# A minibinder against an LprI domain protein

The starting design was a 79-residue minibinder that laid two helices against a lysozyme inhibitor LprI N-terminal domain-containing protein from Hyphomicrobiales.

Target sequence: MTGIVAIAIVPSESIAADIVPNFNITANCKAELAGGSSIGETLDSCINDERQAKDQLTQAWGTYSTTDKNACIKETSMDGKPSYVELQTCLEMAIESNARHGSKK

Starting design: MKNFKERYEALARIIRKLEDLDAEEIKERVYRLRRYLKKQKKKVKDHKDDYSKDEEKEILEYIDKLLSLLKKLLKKAKS

This is the structural model for those sequences.
């Protein structure tokens, strides 16, 4: 058993234009804090959370289905102030829902 | 998408799975999810015209239940 082959399987379909959206983290964090919705939050902690979520989304971006990505981007952008934490959470919920339906193994 | 019940049930399952993590990771995930839920609560209140009165109440109750679950989990992680 030699392992394996990296058959390299076919990466070609996961590429083009399929990148993490570019949100304005600082502007979105300022708007969120001005609305008073993040008690105990600072601008710096909001920015750090957003950066961490963006990095995690970037590392995992190719693992999400196109359907889930499009739906979650649309949903988090409805108010004009999208957040990477919001996008990440939407995708986590979608994956959890798919697993509950038995997934198409 | 519009089925908020299914979505918030999925989030409840995610939160329950956090119980298996280290206390520091639990705290990080709880604070991030709390920020998410507070933002969703504000969105619902800011867009009341998108919901019937009963829908708005039910969504806010789900959000409050999830926030309570996070609070209990955080309390266990600190003890």
């Amino acid at each position: 058993m030699t392992g394996i082959v990296a058959i390299a399987i076919v990466p070609s379909e996961s590429i083009a234009a399929d990148i993490v959206p570019n949100f304005n983290i600082t502007a979105n964090c300022k708007a969120e804090l001005a609305g008073g919705s993040s008690i105990g939050e600072t601008l710096d902690s909001c920015i750090n959370d957003e950066r961490q979520a963006k990095d995690q989304l970037t590392q995992a971006w190719g693992t999400y289905s196109t359907t889930d990505k499009n739906a979650c981007i649309k949903e988090t952008s409805m108010d004009g102030k999208p957040s990477y934490v919001e996008l990440q959470t939407c995708l986590e919920m979608a994956i959890e829902s798919n697993a509950r339906h038995g997934s198409k193994k | 998408m519009k089925n908020f019940k299914e979505r918030y049930e999925a989030l409840a399952r995610i939160i329950r799975k956090l119980e298996d993590l280290d206390a520091e990771e639990i705290k990080e995930r709880v604070y991030r999810l709390r920020r998410y839920l507070k933002k969703q609560k504000k969105k619902v209140k800011d867009h009341k015209d998108d919901y019937s009165k009963d829908e708005e109440k039910e969504i806010l109750e789900y959000i409050d239940k999830l926030l309570s679950l996070l609070k209990k989990l955080l309390k266990k992680a600190k003890s």

Helix 1 ran past the target's E92, M93 and E96. Helix 2 crossed the target's V85, E86 and T89 and extended basic side chains toward acids such as D49 and D79. All structures and effects on binding described here were computed, and none has been tested experimentally.

Each round made one replacement in the baseline, the best design up to that point.

## The face around the target's M93 and E96

Round 1 tried Y to F at position 36, where the helix 2 tyrosine lay against the target's E86, T89 and M93. Predicted binding held steady, so tyrosine stayed. Phenylalanine kept the same neighbours, suggesting that the hydroxyl contributed little.

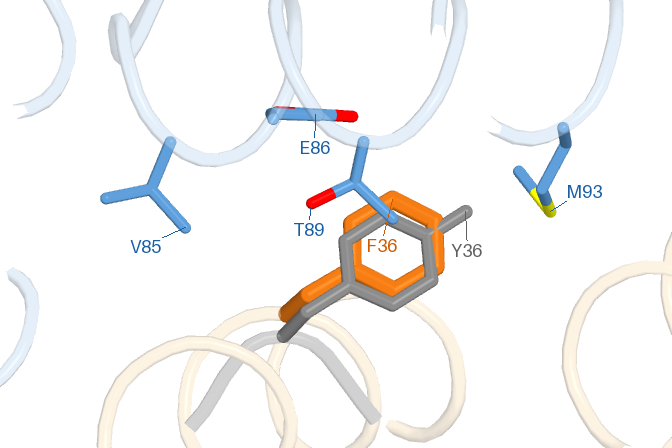
Y to F at position 36 beside the target's E86, T89 and M93, with the old side chain gray, the new one orange and target residues blue. Only one of the repeated predictions is pictured each time, with dashes for its possible hydrogen bonds; the text counts only contacts that most of the models share.

Round 2 made R to A at position 13 in helix 1. The arginine touched the target's E96 and R100, pairing with the acid but sitting close to a like charge. This did not appreciably alter modelled binding. Alanine still touched E96, and losing the attraction may have been offset by relieving the repulsion.

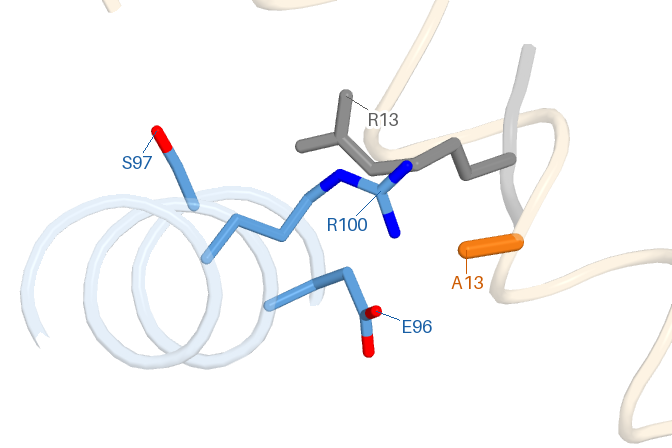
R to A at position 13, with the target's E96 and R100.

Round 3 replaced the same arginine, R to L at position 13. Computed binding was flat against the baseline. Leucine reached both E96 and R100 on the target, but apparently earned nothing for its added bulk.

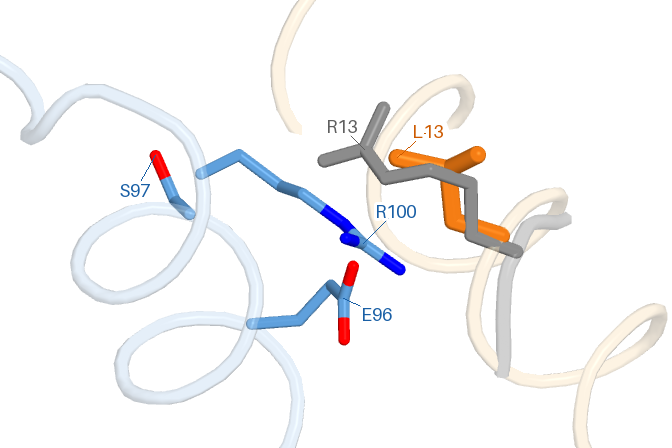
R to L at position 13, with the target's E96 and R100.

Round 4 was K to E at position 17, a helix 1 lysine salt-bridged to the target's E96. The modelled binder came out about as sticky as before. Glutamate now faced a like charge, so this pairing was probably peripheral, perhaps screened by solvent.

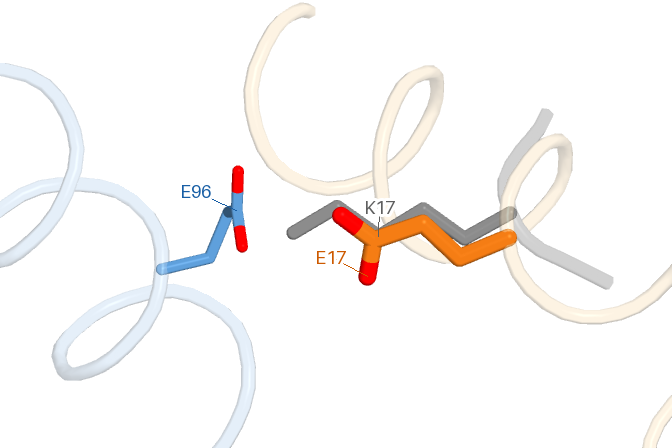
K to E at position 17, with the target's E96.

Round 5 introduced I to W at position 14, where helix 1 nestled against the target's E92, M93 and E96. Predicted binding worsened sharply. Tryptophan retained only E92, probably because its broad ring could not fit the space that held isoleucine.

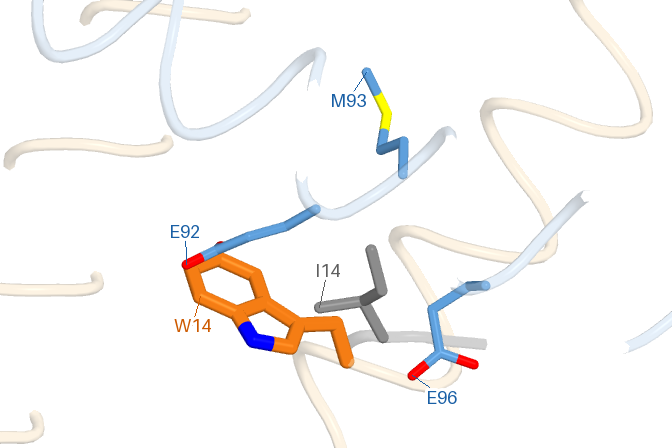
I to W at position 14, with the target's E92, M93 and E96.

Round 6 tried R to T at position 29, a helix 2 residue that only grazed the target's E92. The binder was expected to bind about as tightly. Threonine made no lasting contact, while the binder's R32 turned from the target's Q52 and Q56 toward T89 and E92, possibly compensating.

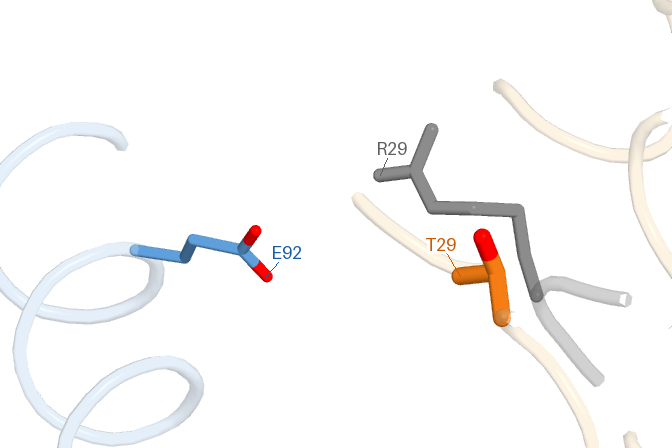
R to T at position 29, with the target's E92.

Round 7 made R to M at position 13, replacing the arginine beside the target's E96 and R100. Predicted binding was essentially unchanged. Methionine rested on E96, another sign of a tolerant site, and the starting design remained the baseline.

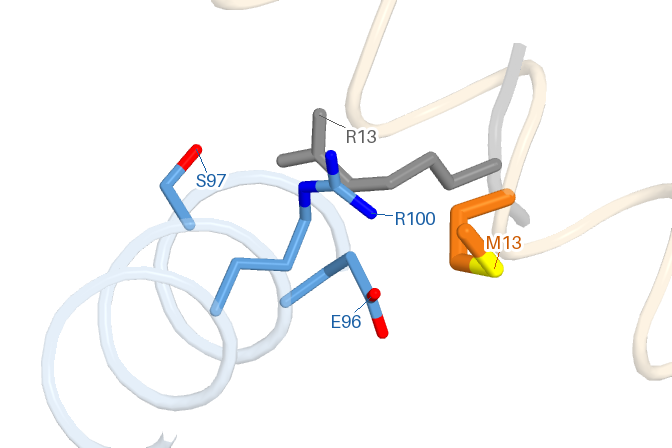
R to M at position 13, with the target's E96 and R100.

## Helix 2 and the loop beyond it

Round 8 was D to F at position 50, a loop residue with no persistent target contact. This boosted modelled binding, and F50 was carried forward. The ring settled against the target's M78, and the binder's H47 came against the target's D79, although the binder's K43 lost its salt bridge to that acid. Covering the methionine's nonpolar surface seems the likeliest benefit.

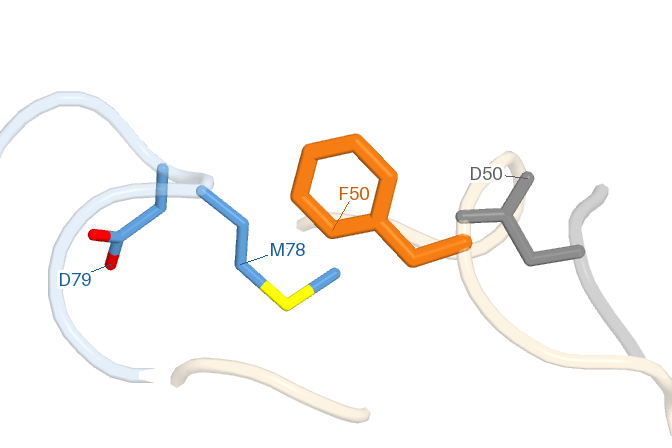
D to F at position 50, with the target's M78 and D79.

Round 9 tried K to H at position 43, where the helix 2 lysine formed a salt bridge with the target's E86. Computed binding fell far below the baseline. Histidine merely brushed the target's M78 and D79. Shorter and mostly neutral, it presumably lacked the reach and charge to engage E86.

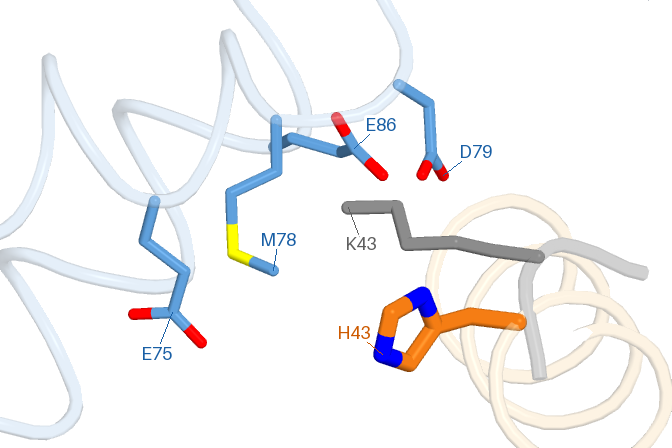
K to H at position 43, with the target's M78, D79 and E86.

Round 10 made Y to L at position 36, replacing the ring that spanned the target's E86, T89 and M93. The modelled binder became much less sticky. Leucine touched the target's V85, E86 and T89 but missed M93. Since phenylalanine had been tolerated, an aromatic ring reaching that methionine appears to be what mattered.

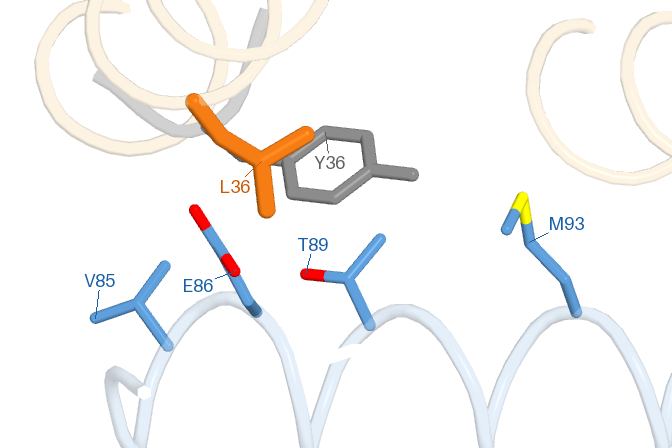
Y to L at position 36, with the target's V85, E86, T89 and M93.

Round 11 tested E to A at position 28, a helix 2 residue in glancing contact with the target's Q52. This left predicted binding largely alone. Alanine made no stable contact, so the glutamate had probably offered little.

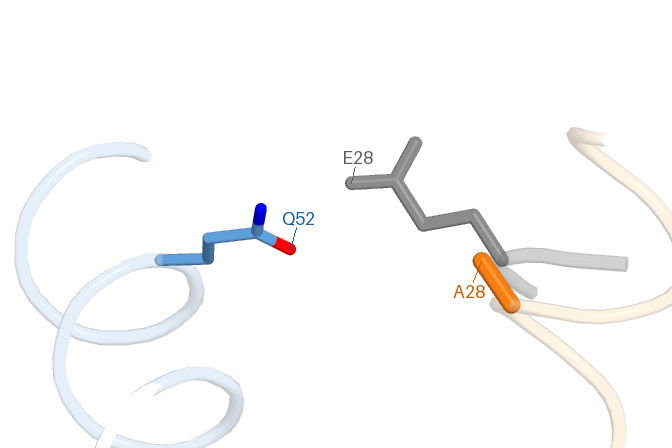
E to A at position 28, with the target's Q52.

## Along helix 1

Round 12 was E to I at position 6, where glutamate lay against the target's S97 and H101 and hydrogen-bonded to both. The binder was expected to bind roughly as well. Isoleucine only skimmed S97, which suggests that those bonds were worth little more than bonds to water.

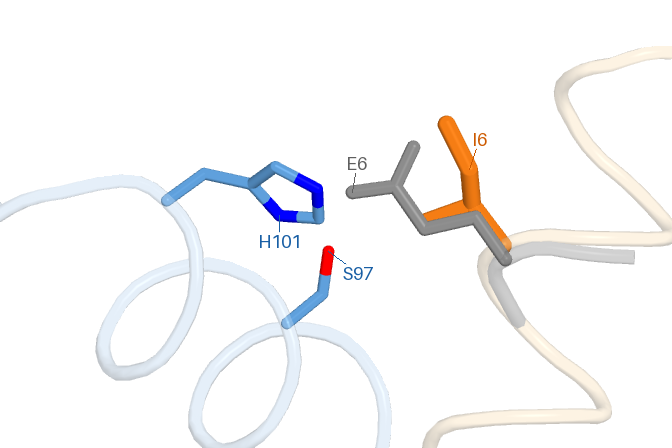
E to I at position 6, with the target's S97 and H101.

Round 13 tried I to K at position 14, the isoleucine set against the target's E92, M93 and E96. Predicted binding deteriorated severely. Despite the nearby acids, lysine found no steady partner. Taken with the tryptophan result, this pointed to a need for compact, nonpolar packing.

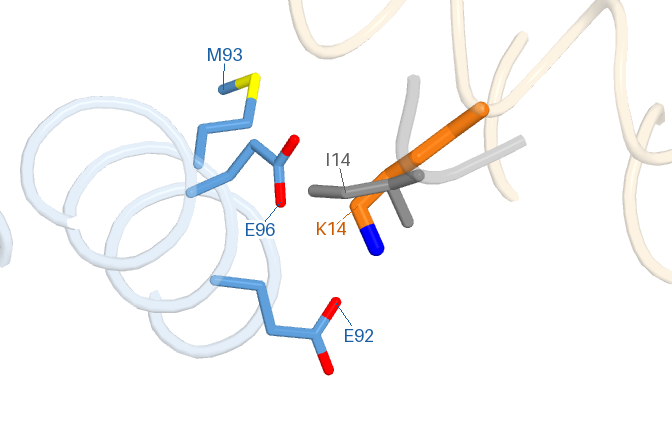
I to K at position 14, with the target's E92, M93 and E96.

## Along helix 2

Round 14 made L to Y at position 33, where leucine scarcely reached the target's T89. Modelled binding improved, and Y33 joined F50 in the baseline. Tyrosine packed against T89 and hydrogen-bonded to the target's E92, while the binder's R32 took over from R29 in pairing with that acid. A longer side chain with a polar tip plausibly suited this mixed surface, though the hydroxyl's share was not isolated.

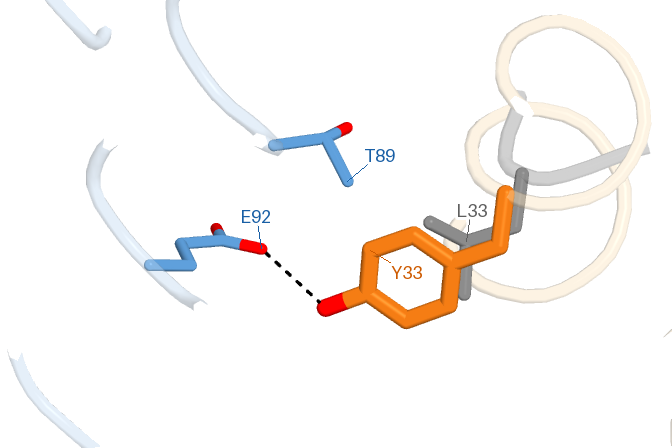
L to Y at position 33, with the target's T89 and E92.

Round 15 tried Q to Y at position 40, replacing a hydrogen-bond partner of the target's E86. Computed binding dropped below the baseline. Tyrosine made only marginal contact with the target's E75 and E86, apparently giving up a well-placed bond for little packing.

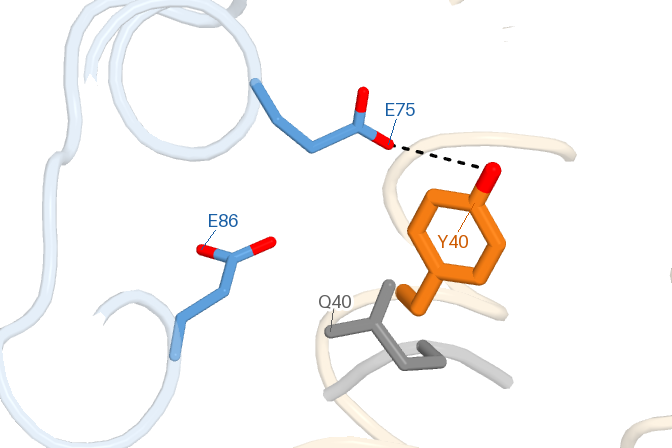
Q to Y at position 40, with the target's E75 and E86.

Round 16 was K to R at position 42, which lay on the target's G35 near the like-charged K81. The modelled binder was neither clearly more nor less sticky, so lysine stayed. Arginine added a salt bridge to the target's E32 and a hydrogen bond to its S37, while remaining near K81. The contacts do not explain why this brought no gain.

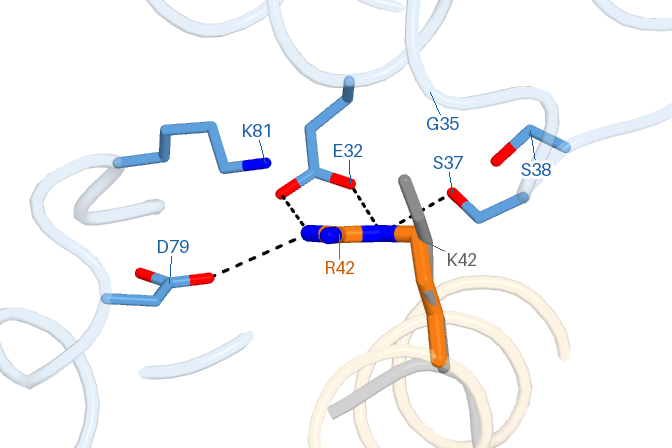
K to R at position 42, with the target's E32, G35, S37 and K81.

Round 17 tested D to E at position 46, which had no regular contact with the target. Predicted binding hardly moved. Glutamate also stayed clear, consistent with a position outside the interface.

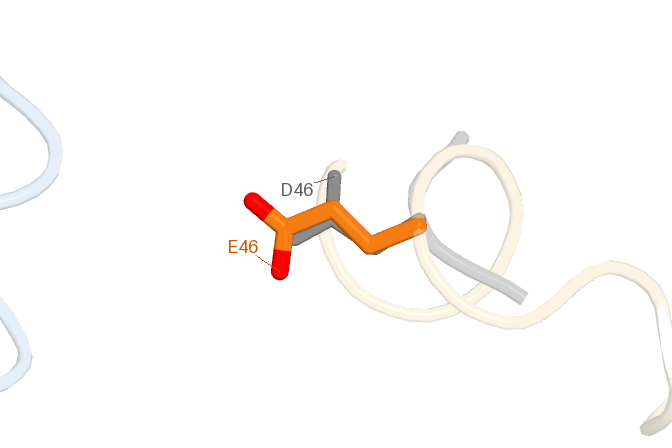
D to E at position 46, with no target residue close enough to draw.

Round 18 made Y the replacement for K at position 43. The lysine now bonded to the backbone of the target's E75, lay against D79 and paired with E86. The binder was expected to bind far less tightly. Tyrosine just grazed D79, and the binder's Q40 and F50 lost their holds on the target's E86 and M78. As with histidine, a ring seemed unable to stand in for a long, flexible cation.

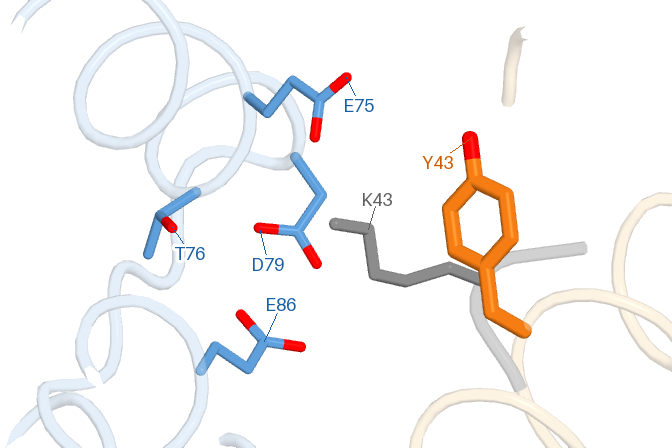
K to Y at position 43, with the target's E75, D79 and E86.

## Helix 1 beside the target's R100

Round 19 revisited R to M at position 13, now alongside Y33 and F50, with the arginine still contacting the target's E96 and R100. Predicted binding held steady, and arginine was retained. Methionine touched both residues this time, but the site again seemed indifferent to charge.

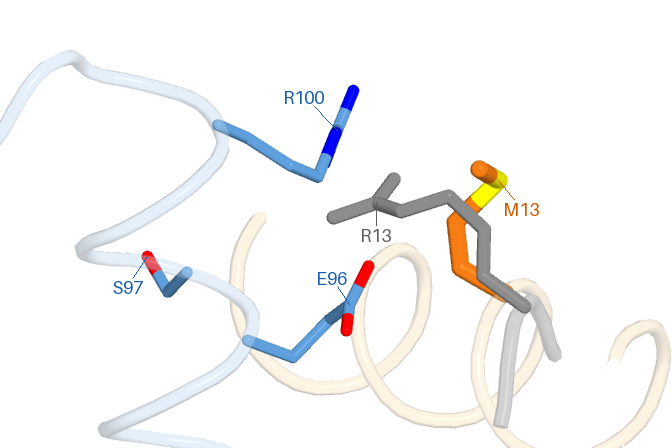
R to M at position 13, with the target's E96 and R100.

## What the target wants

The best design came from round 14 and carried D to F at position 50 and L to Y at position 33. It was predicted to bind better than the start, with a confidently modelled interface.

Final design: MKNFKERYEALARIIRKLEDLDAEEIKERVYRYRRYLKKQKKKVKDHKDFYSKDEEKEILEYIDKLLSLLKKLLKKAKS

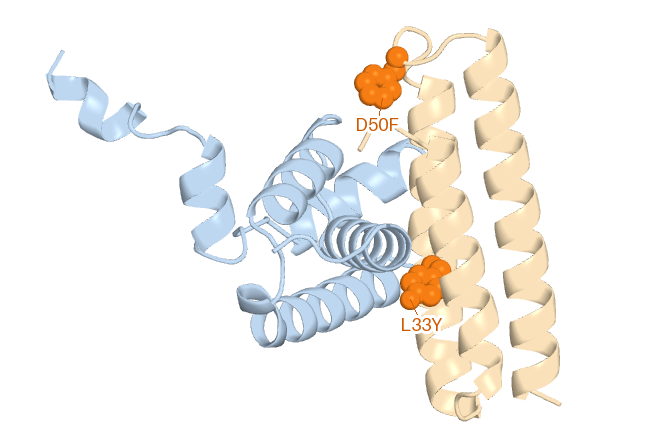
The final complex, with the target pale blue, the binder pale orange and the side chains that differ from the start as orange spheres.

The predictions favor covering the target's M93 with a compact hydrophobe at binder position 14 and an aromatic ring at 36. Around the target's acidic E86, they favor a long cation at binder position 43 and a hydrogen-bonding glutamine at 40. They also reward extending the interface with the binder's Y33 against the target's T89 and E92, and F50 against its M78.

Binder positions 6, 13, 17, 28, 29, 42 and 46 tolerated the replacements tried, even where polar contacts came or went. The binder's R32, R35 and K39 also engaged the target but were never varied. The models argue against a bulky ring or lysine at binder position 14, leucine at 36, tyrosine at 40, and histidine or tyrosine at 43.